Designing an antibody Fv against the thioesterase YbgC

The target is the acyl-CoA thioester hydrolase YbgC from Planctomycetota, or possibly one domain of it. The site is a surface of strands and adjoining loops, rich in charged and polar side chains.

Target sequence: MLSEHSTELRVRYDECDPMGLVHHSNYLRYMEIARTELFRASGGNYRDLEASGLFVVVVRIECNYRQPAKYDDLLTIHVQIDRVTEAKIEQSYRVERDGLSLLTAKITLAVINSAGRPQRIPDSLR

Starting Fv: VH: QVQLQQWGAGLLKPSETLSLTCAVYGGSFIKKHWSWIRQPPGKGLEWIGEIYYKGTTNYNPSLKSRVTMSVDTSKNQFSLKVSSVTAADTAVYFCARLEPVMLTPDVWGKGTTVTVSS VL: QSVLTQPPSASGTPGQRVSISCSGSSSNIGAEFVWWYQQLPGTAPKLLIFNDFKRPSGVPDRFSGSKSGTSASLAISGLRSEDEADYYCAAREEDTEAVVFGTGTKVTVL

Modelled complex:
């Protein structure tokens, strides 16, 4: 499993308010894209994991919003795995535009089965 | 694997401009932040600032009026200028790479000693 | 200007555990990750701990970091003569994103 990854994306018009500023909830989607690409870059596939009956879920998100993103900004989303325990994955994120930090975040993930019961973090996510 | 090599004039008179350059080898220069940190003799570390490879800067507020950083992407280099130096600017100056997630200085140059005469 | 406060010195004998405190504020340690650097005499600082407790590749697990509130701590277990160095904590200020370093701690191995 790679310890970090960076993903670029362009802010779309429908992600913004009338002033062209990204709604704060869309940063969660940007970070989900980034951690999905981290797993893909590590040789993983969430569809295969889910077909095996394991589902990654968010337990906790903490965000610091620093500067707004705007329509048509090119964002780079950095994700890093901080720690993997028996039951949790802890990650750090930074969203930037041209080197300016727009948001930093910490996200805690867990794995559940189809019945919603907590599972040990599988080796493919370690 | 990433190596930082730094150089510049080591002896200055008061009021001159300090100028240092750092070259990056064995790793990517682009899409990275680069930093300068200094250490006066027998004292602790002081962050001077950082620059993104496209030129965005963040400077130590106490030094901001005298500090300018620049990049030369074609040479994989970044530079520091400190204007109007005094004896208080005497220090070892380090360049450093910042890791991309939390901008932590993780690779350091060997340092350049700069002395400002009295 | 903010500074992170460390004890000026710490000491121990080989095999002992040494702890170094780092005291900050809600605007730095309380809001941002803490880093630790080891500086051997005559050399550049080397990253020892980042993200409060994470070790870079090549750093032995006898070095550990922790944080509580606005204070952080570096622990060195199984102290060795090669651990004799200066140690600095660091964090960013939340508002300016400026890096602030600790005052430094000289560790002596007796």
């Amino acid at each position: 499993m790679l310890s970090e990854h960076s993903t670029e994306l362009r802010v779309r018009y429908d992600e913004c308010d009338p002033m062209g500023l990204v709604h704060h909830s869309n940063y969660l989607r940007y970070m989900e894209i980034a951690r999905t690409e981290l797993f893909r870059a590590s040789g993983g596939n969430y569809r295969d994991l889910e077909a095996s009956g394991l589902f990654v879920v968010v337990v906790r998100i903490e965000c610091n919003y620093r500067q707004p993103a705007k329509y048509d900004d090119l964002l780079t989303i950095h994700v890093q795995i901080d720690r993997v325990t028996e039951a949790k994955i802890e990650q750090s994120y930074r969203v930037e535009r041209d080197g300016l930090s727009l948001l930093t975040a910490k996200i805690t993930l867990a794995v559940i089965n189809s019945a919603g019961r907590p599972q040990r973090i599988p080796d493919s996510l370690r | 694997q990433v190596q930082l090599q730094q150089w510049g004039a080591g002896l200055l008179k008061p009021s001159e401009t300090l100028s240092l350059t750092c070259a990056v080898y064995g790793g990517s220069f682009i899409k990275k932040h680069w930093s300068w940190i200094r250490q006066p003799p027998g004292k602790g570390l002081e962050w001077i600032g950082e620059i993104y490879y496209k030129g965005t800067t963040n400077y130590n507020p106490s030094l901001k009026s005298r500090v300018t950083m620049s990049v030369d992407t074609s040479k994989n280099q970044f530079s520091l200028k400190v204007s109007s130096v005094t004896a208080a600017d005497t220090a070892v100056y380090f360049c450093a790479r910042l890791e991309p997630v939390m901008l932590t200085p993780d690779v350091w140059g060997k340092g350049t000693t700069v002395t400002v005469s009295s | 200007q903010s500074v992170l406060t460390q004890p000026p010195s710490a000491s121990g004998t080989p095999g002992q555990r040494v702890s170094i405190s780092c005291s900050g504020s809600s605007s730095n340690i309380g809001a941002e990750f803490v880093w630790w650097y080891q500086q051997l005499p005559g050399t550049a600082p080397k990253l020892l701990i980042f993200n409060d407790f994470k070790r870079p590749s090549g750093v032995p697990d006898r070095f550990s970091g922790s944080k509580s509130g606005t204070s952080a701590s570096l622990a060195i277990s199984g102290l060795r003569s090669e651990d004799e160095a200066d140690y600095y904590c660091a964090a960013r200020e939340e508002d300016t994103e400026a890096v602030v370093f600790g005052t430094g701690t000289k560790v002596t191995v007796l």

Structures and outcomes alike are computed: each rests on a prediction, not an assay. Binder residues carry H: for the heavy chain or L: for the light chain, target residues have no prefix, and numbering is sequential along each chain.

At the start, CDR-H3 lies across the strands at H78, Q80 and R94, while CDR-H1 and CDR-H2 meet the loop at D98 and G99. CDR-L2 covers D82 and R83, and CDR-L3 reaches R66.

The first candidate carries H:Y52L in CDR-H2. Owing to this change, the predicted complex weakens greatly. The tyrosine hydrogen-bonds to E96 and rests against D98 and G99, whereas with leucine the binder cannot be placed reliably. The flat ring may suit this loop, where glycine leaves the backbone exposed.

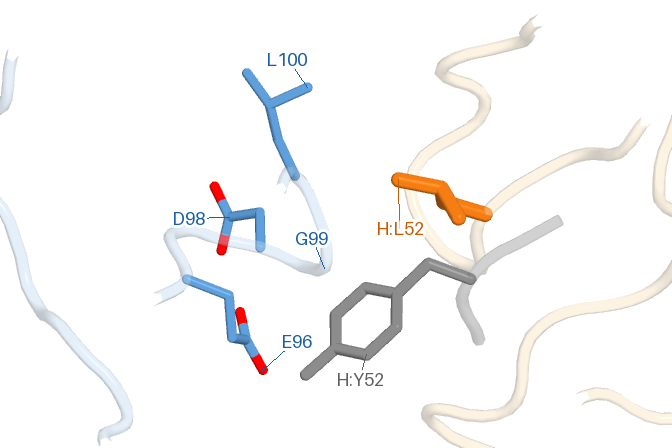
H:Y52L, with the old side chain gray, the new one orange, and target residues E96, D98, G99 and L100 blue. These views use one predicted model apiece and draw its polar contacts as dashes; the text counts only contacts that most of the models share.

Grafting H:H33Y onto CDR-H1 of the starting design sharply loosens its predicted grip. The histidine lies against G99 and hydrogen-bonds to its backbone. Tyrosine keeps both interactions and adds a hydrogen bond to R94, so the contacts do not explain the loss.

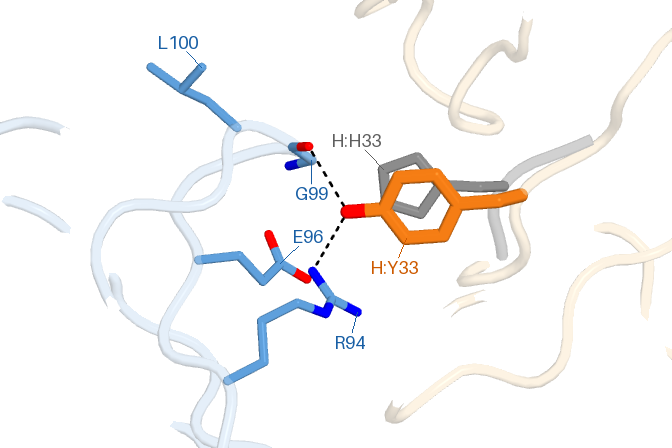
H:H33Y beside target R94, E96, G99 and L100.

For H:Y52D, the prediction is severely impaired binding. The tyrosine's contacts give way to an uncertain placement. Aspartate removes the ring and would put a negative charge near E96 and D98, and either could hurt.

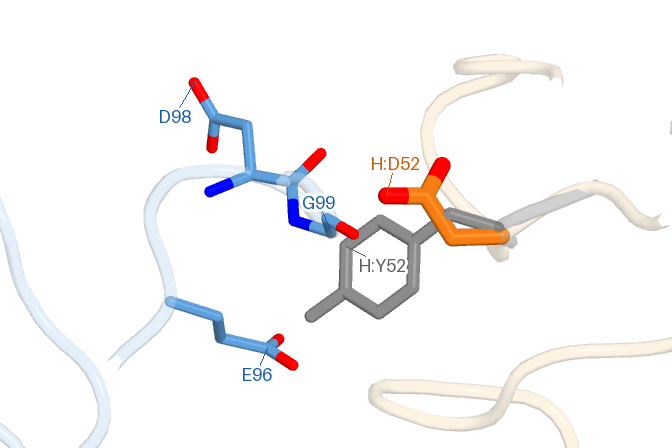
H:Y52D laid onto the earlier design's pose, with target E96, D98 and G99.

The computed effect of H:T56K in CDR-H2 is strongly detrimental. Threonine hydrogen-bonds to the backbone of D98, while lysine leans on L100 instead. A short hydroxyl side chain probably secures this loop better than a long, flexible one.

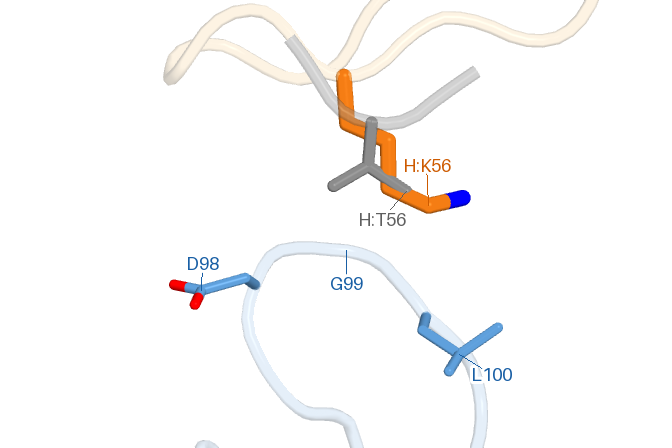
H:T56K near target D98, G99 and L100.

With the starting design still the baseline, H:H33R greatly lowers predicted affinity. No dependable arrangement emerges to replace the histidine's hold on G99. Arginine, like tyrosine, may be too large for this position.

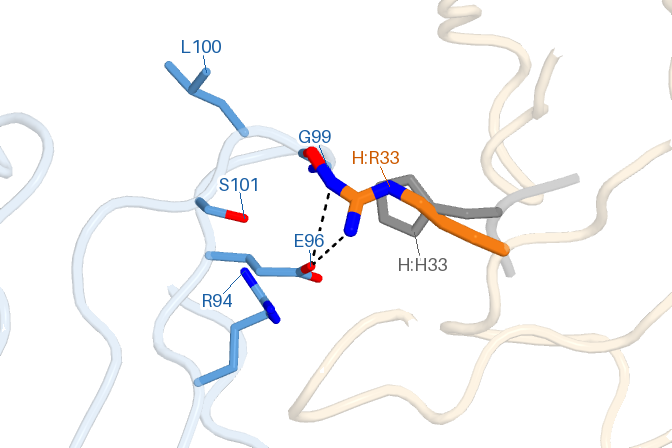
H:H33R among target R94, E96, G99, L100 and S101.

With L:N51T in CDR-L2, the binder is predicted to outperform the starting design. Asparagine hydrogen-bonds to D82. Threonine bonds to Q80 instead and sits against D82, which L:F53 now touches too. The small branched side chain seems to fit this strand more closely, and the change is carried forward.

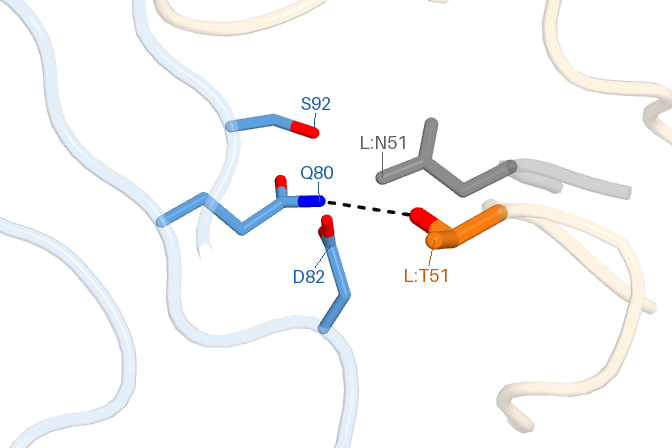
L:N51T with target Q80, D82 and S92.

Owing to H:V101L in CDR-H3, the modelled complex weakens relative to the best design so far. Valine touches E4, H78 and Q80, with a backbone hydrogen bond to R94. Leucine trades E4 for V79, and H:Y52 loses its bond to E96. The longer side chain may shift how the loop sits.

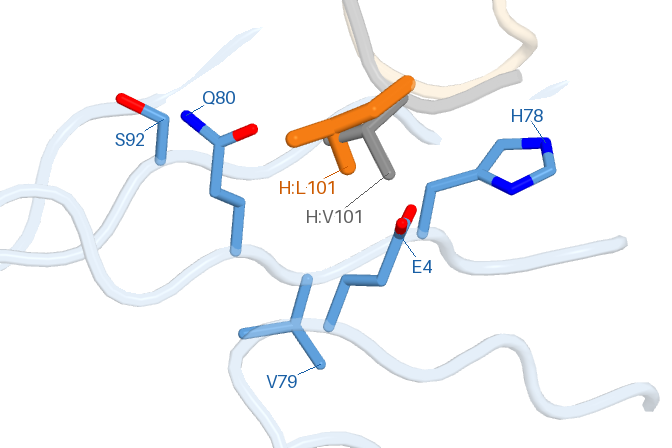
H:V101L against target E4, H78, V79, Q80 and S92.

Grafting H:V101P, H:M102F and the reversal L:T51N onto the best design so far loosens its predicted grip. Proline keeps H78 and Q80 but loses E4, and the backbone bonds from H:100 and H:101 to R94 disappear. Phenylalanine extends methionine's contact with S92 to Q80 and Y93, while asparagine keeps Q80 but leaves D82. Proline has no backbone NH to donate, which may matter, but this candidate also undoes an earlier gain, so the blame cannot be apportioned.

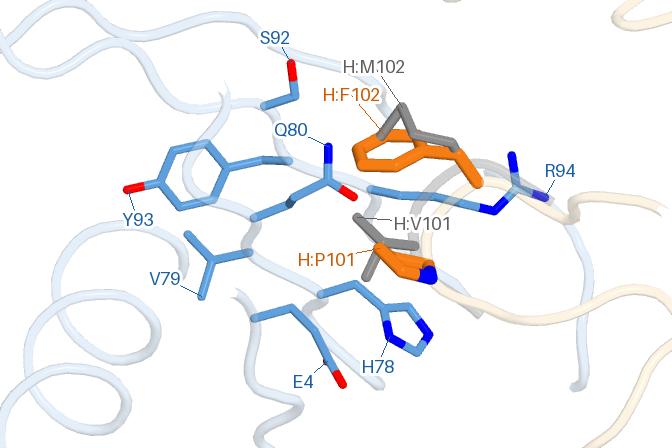
H:V101P and H:M102F with target E4, H78, Q80, S92, Y93 and R94.

For H:H33Y, H:L103W and L:T51H together, the prediction is much poorer binding. Tyrosine retains G99 and bonds to E96, tryptophan lies against R94 as leucine does, and histidine holds Q80 but gives up D82. H:H33Y is damaging alone and could account for the result, so we learn little about the other two.

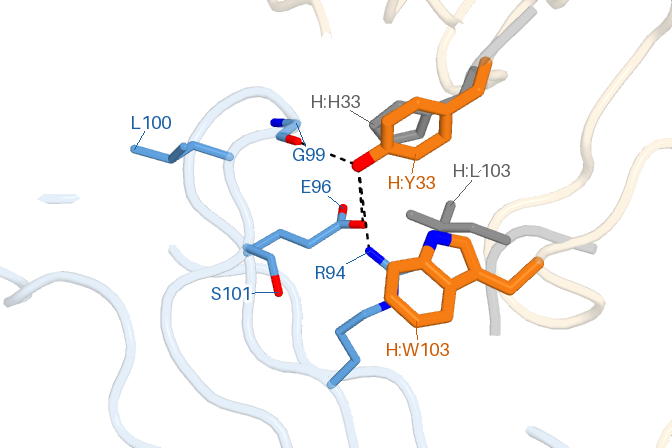
H:H33Y and H:L103W near target R94, E96, G99 and S101.

The predicted effect of H:H33A is highly unfavorable. Alanine makes no lasting contact with the target, so the hold on G99 is gone. Smaller and larger replacements both fare badly, suggesting that histidine supplies a hydrogen bond at just the reach needed.

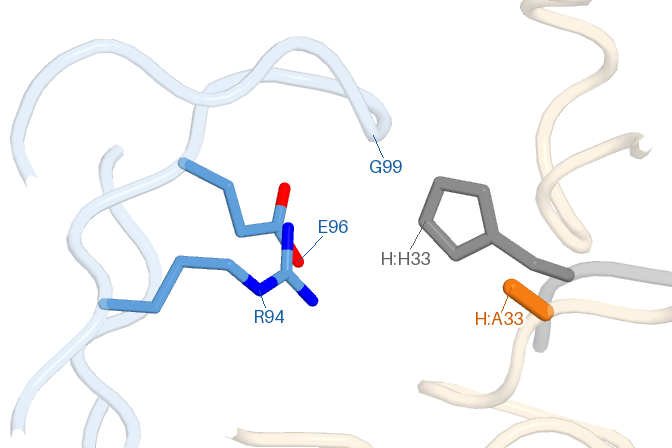
H:H33A beside target R94, E96 and G99.

Against the best design so far, H:Y52K steeply lowers expected affinity. Once more the binder finds no reliable placement, although a positive charge might seem suited to E96 and D98. Aliphatic, acidic and basic replacements all lose, which points to the tyrosine's shape more than to charge.

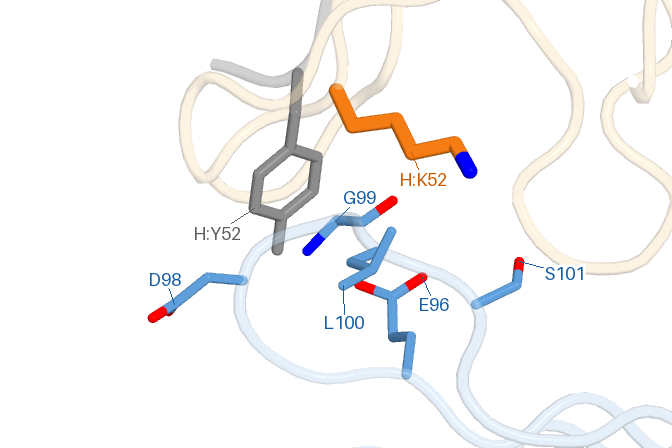
H:Y52K laid onto the earlier design's pose, with target E96, D98 and G99.

With H:L103D in CDR-H3, the binder is predicted to fall far short of the best design so far. Leucine rests on R94, and although aspartate could in principle pair with that arginine, no convincing complex results. The position probably needs a longer stretch of hydrocarbon.

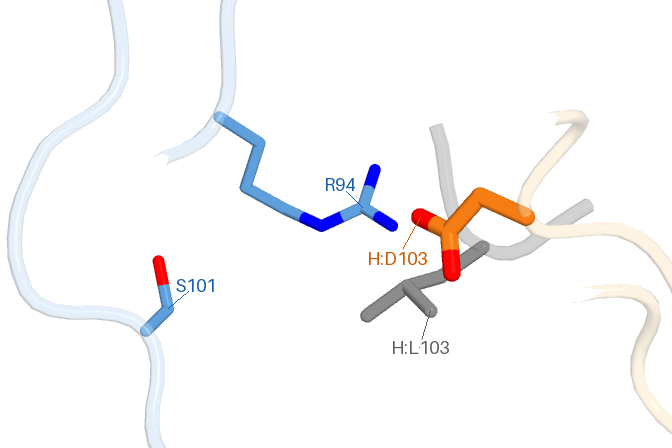
H:L103D with target R94 and S101.

Owing to H:E99R in CDR-H3, the predicted complex strengthens. Glutamate sits close to the equally negative E4, whereas arginine forms a salt bridge with it. Turning repulsion into attraction is the likely benefit, even though L:E32 loses its salt bridge to R66. The change is kept alongside L:N51T.

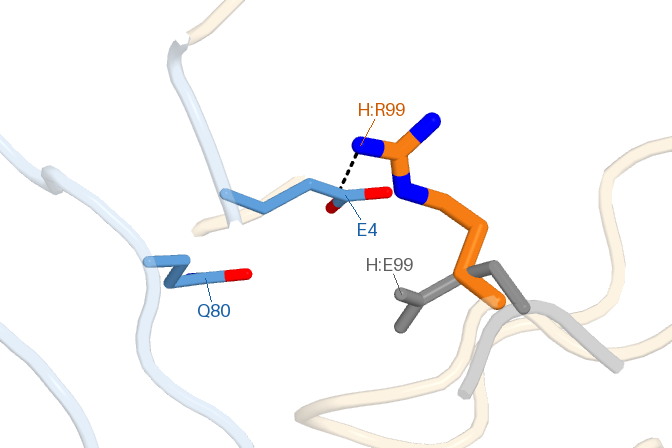
H:E99R near target E4 and Q80.

Grafting H:K32Y, H:P100E and H:L103K onto the best design so far improves its predicted grip, and all three are kept. H:32, in CDR-H1, has no persistent target contact before or after. At H:100, glutamate touches H78 where proline touches E4, preserving the backbone bond to R94. H:K103 still lies along R94 despite their like charges, perhaps using its hydrocarbon stem as leucine would. No single change can take the credit. The H:K31 salt bridge to E8 and the H:Y52 bond to E96 both vanish, so neither appears essential.

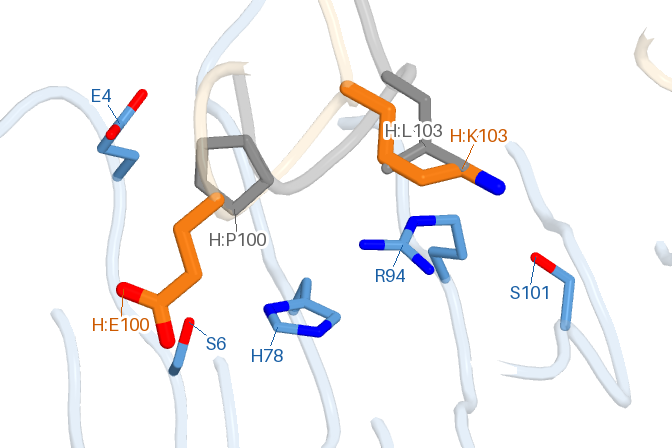
H:P100E and H:L103K among target E4, S6, H78, R94 and S101.

For H:T56Q, H:V101W and L:E97Q, the prediction is heavily impaired binding. Beforehand, H:T56 bonds to the D98 backbone, H:V101 nestles among E4, H78 and Q80, and L:E97 in CDR-L3 touches R66 and bonds to S101. Afterward the placement is too uncertain to assign contacts. Crowding by tryptophan is plausible, but it is not tested alone.

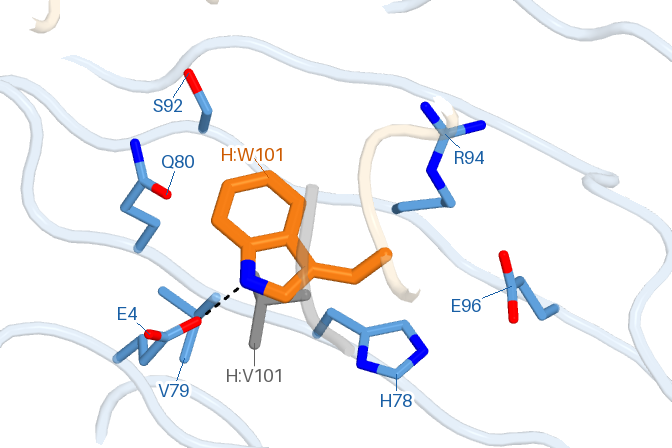
H:V101W with target E4, H78, V79, Q80 and R94.

The computed effect of H:M102G in CDR-H3 is detrimental. Methionine by now spreads over Q80, S92 and Y93, while glycine only grazes Q80. Lost packing and a more flexible loop probably outweigh a new salt bridge from H:K103 to E96.

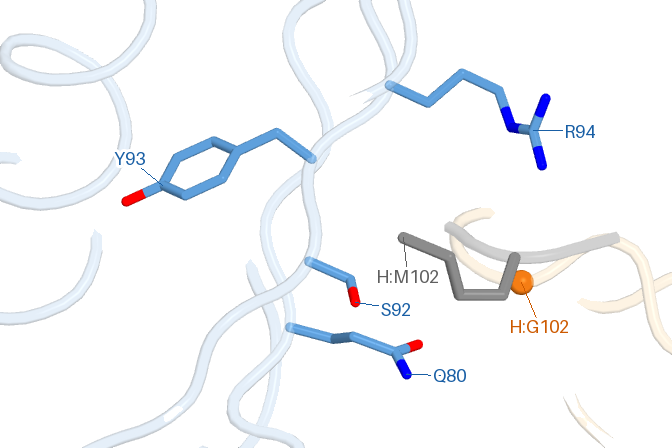
H:M102G beside target Q80, S92, Y93 and R94.

The best design overall combines L:N51T, H:E99R, H:K32Y, H:P100E and H:L103K. It is predicted to bind far better than the start, with a confidently modelled interface.

Final Fv: VH: QVQLQQWGAGLLKPSETLSLTCAVYGGSFIKYHWSWIRQPPGKGLEWIGEIYYKGTTNYNPSLKSRVTMSVDTSKNQFSLKVSSVTAADTAVYFCARLREVMKTPDVWGKGTTVTVSS VL: QSVLTQPPSASGTPGQRVSISCSGSSSNIGAEFVWWYQQLPGTAPKLLIFTDFKRPSGVPDRFSGSKSGTSASLAISGLRSEDEADYYCAAREEDTEAVVFGTGTKVTVL

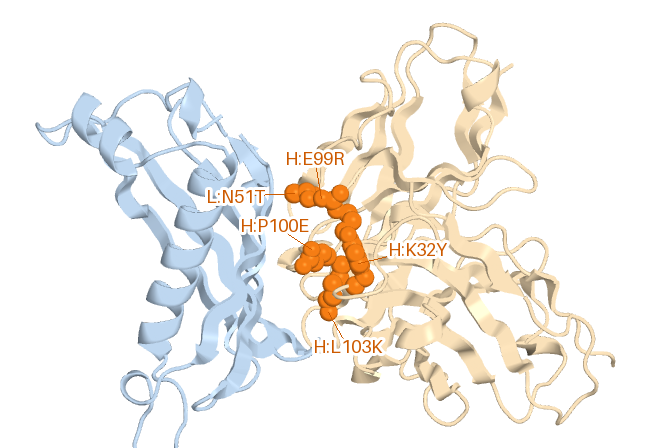
The whole final complex, with the target pale blue, the binder pale orange, and side chains that differ from the start as orange spheres.

What does this target want from a binder? At its D98 and G99 loop, the predictions favor histidine at H:33, tyrosine at H:52 and threonine at H:56, with H:K54 pairing with D98. Across the strands, they favor a CDR-H3 with a positive charge at H:99 facing E4, a compact valine at H:101, a substantial side chain such as methionine at H:102, and backbone hydrogen bonds to R94. At H:103 they accept leucine or, with its accompanying changes, lysine lying along R94. On the light chain, they favor threonine at L:51 beside Q80 and D82, while CDR-L3 holds R66.

The predictions argue against replacing the residues that clasp the target loop, enlarging H:101, stripping the side chain from H:102, or placing an acid at H:99 or H:103. Overall they favor side chains of fitting size and shape over those that merely add contacts.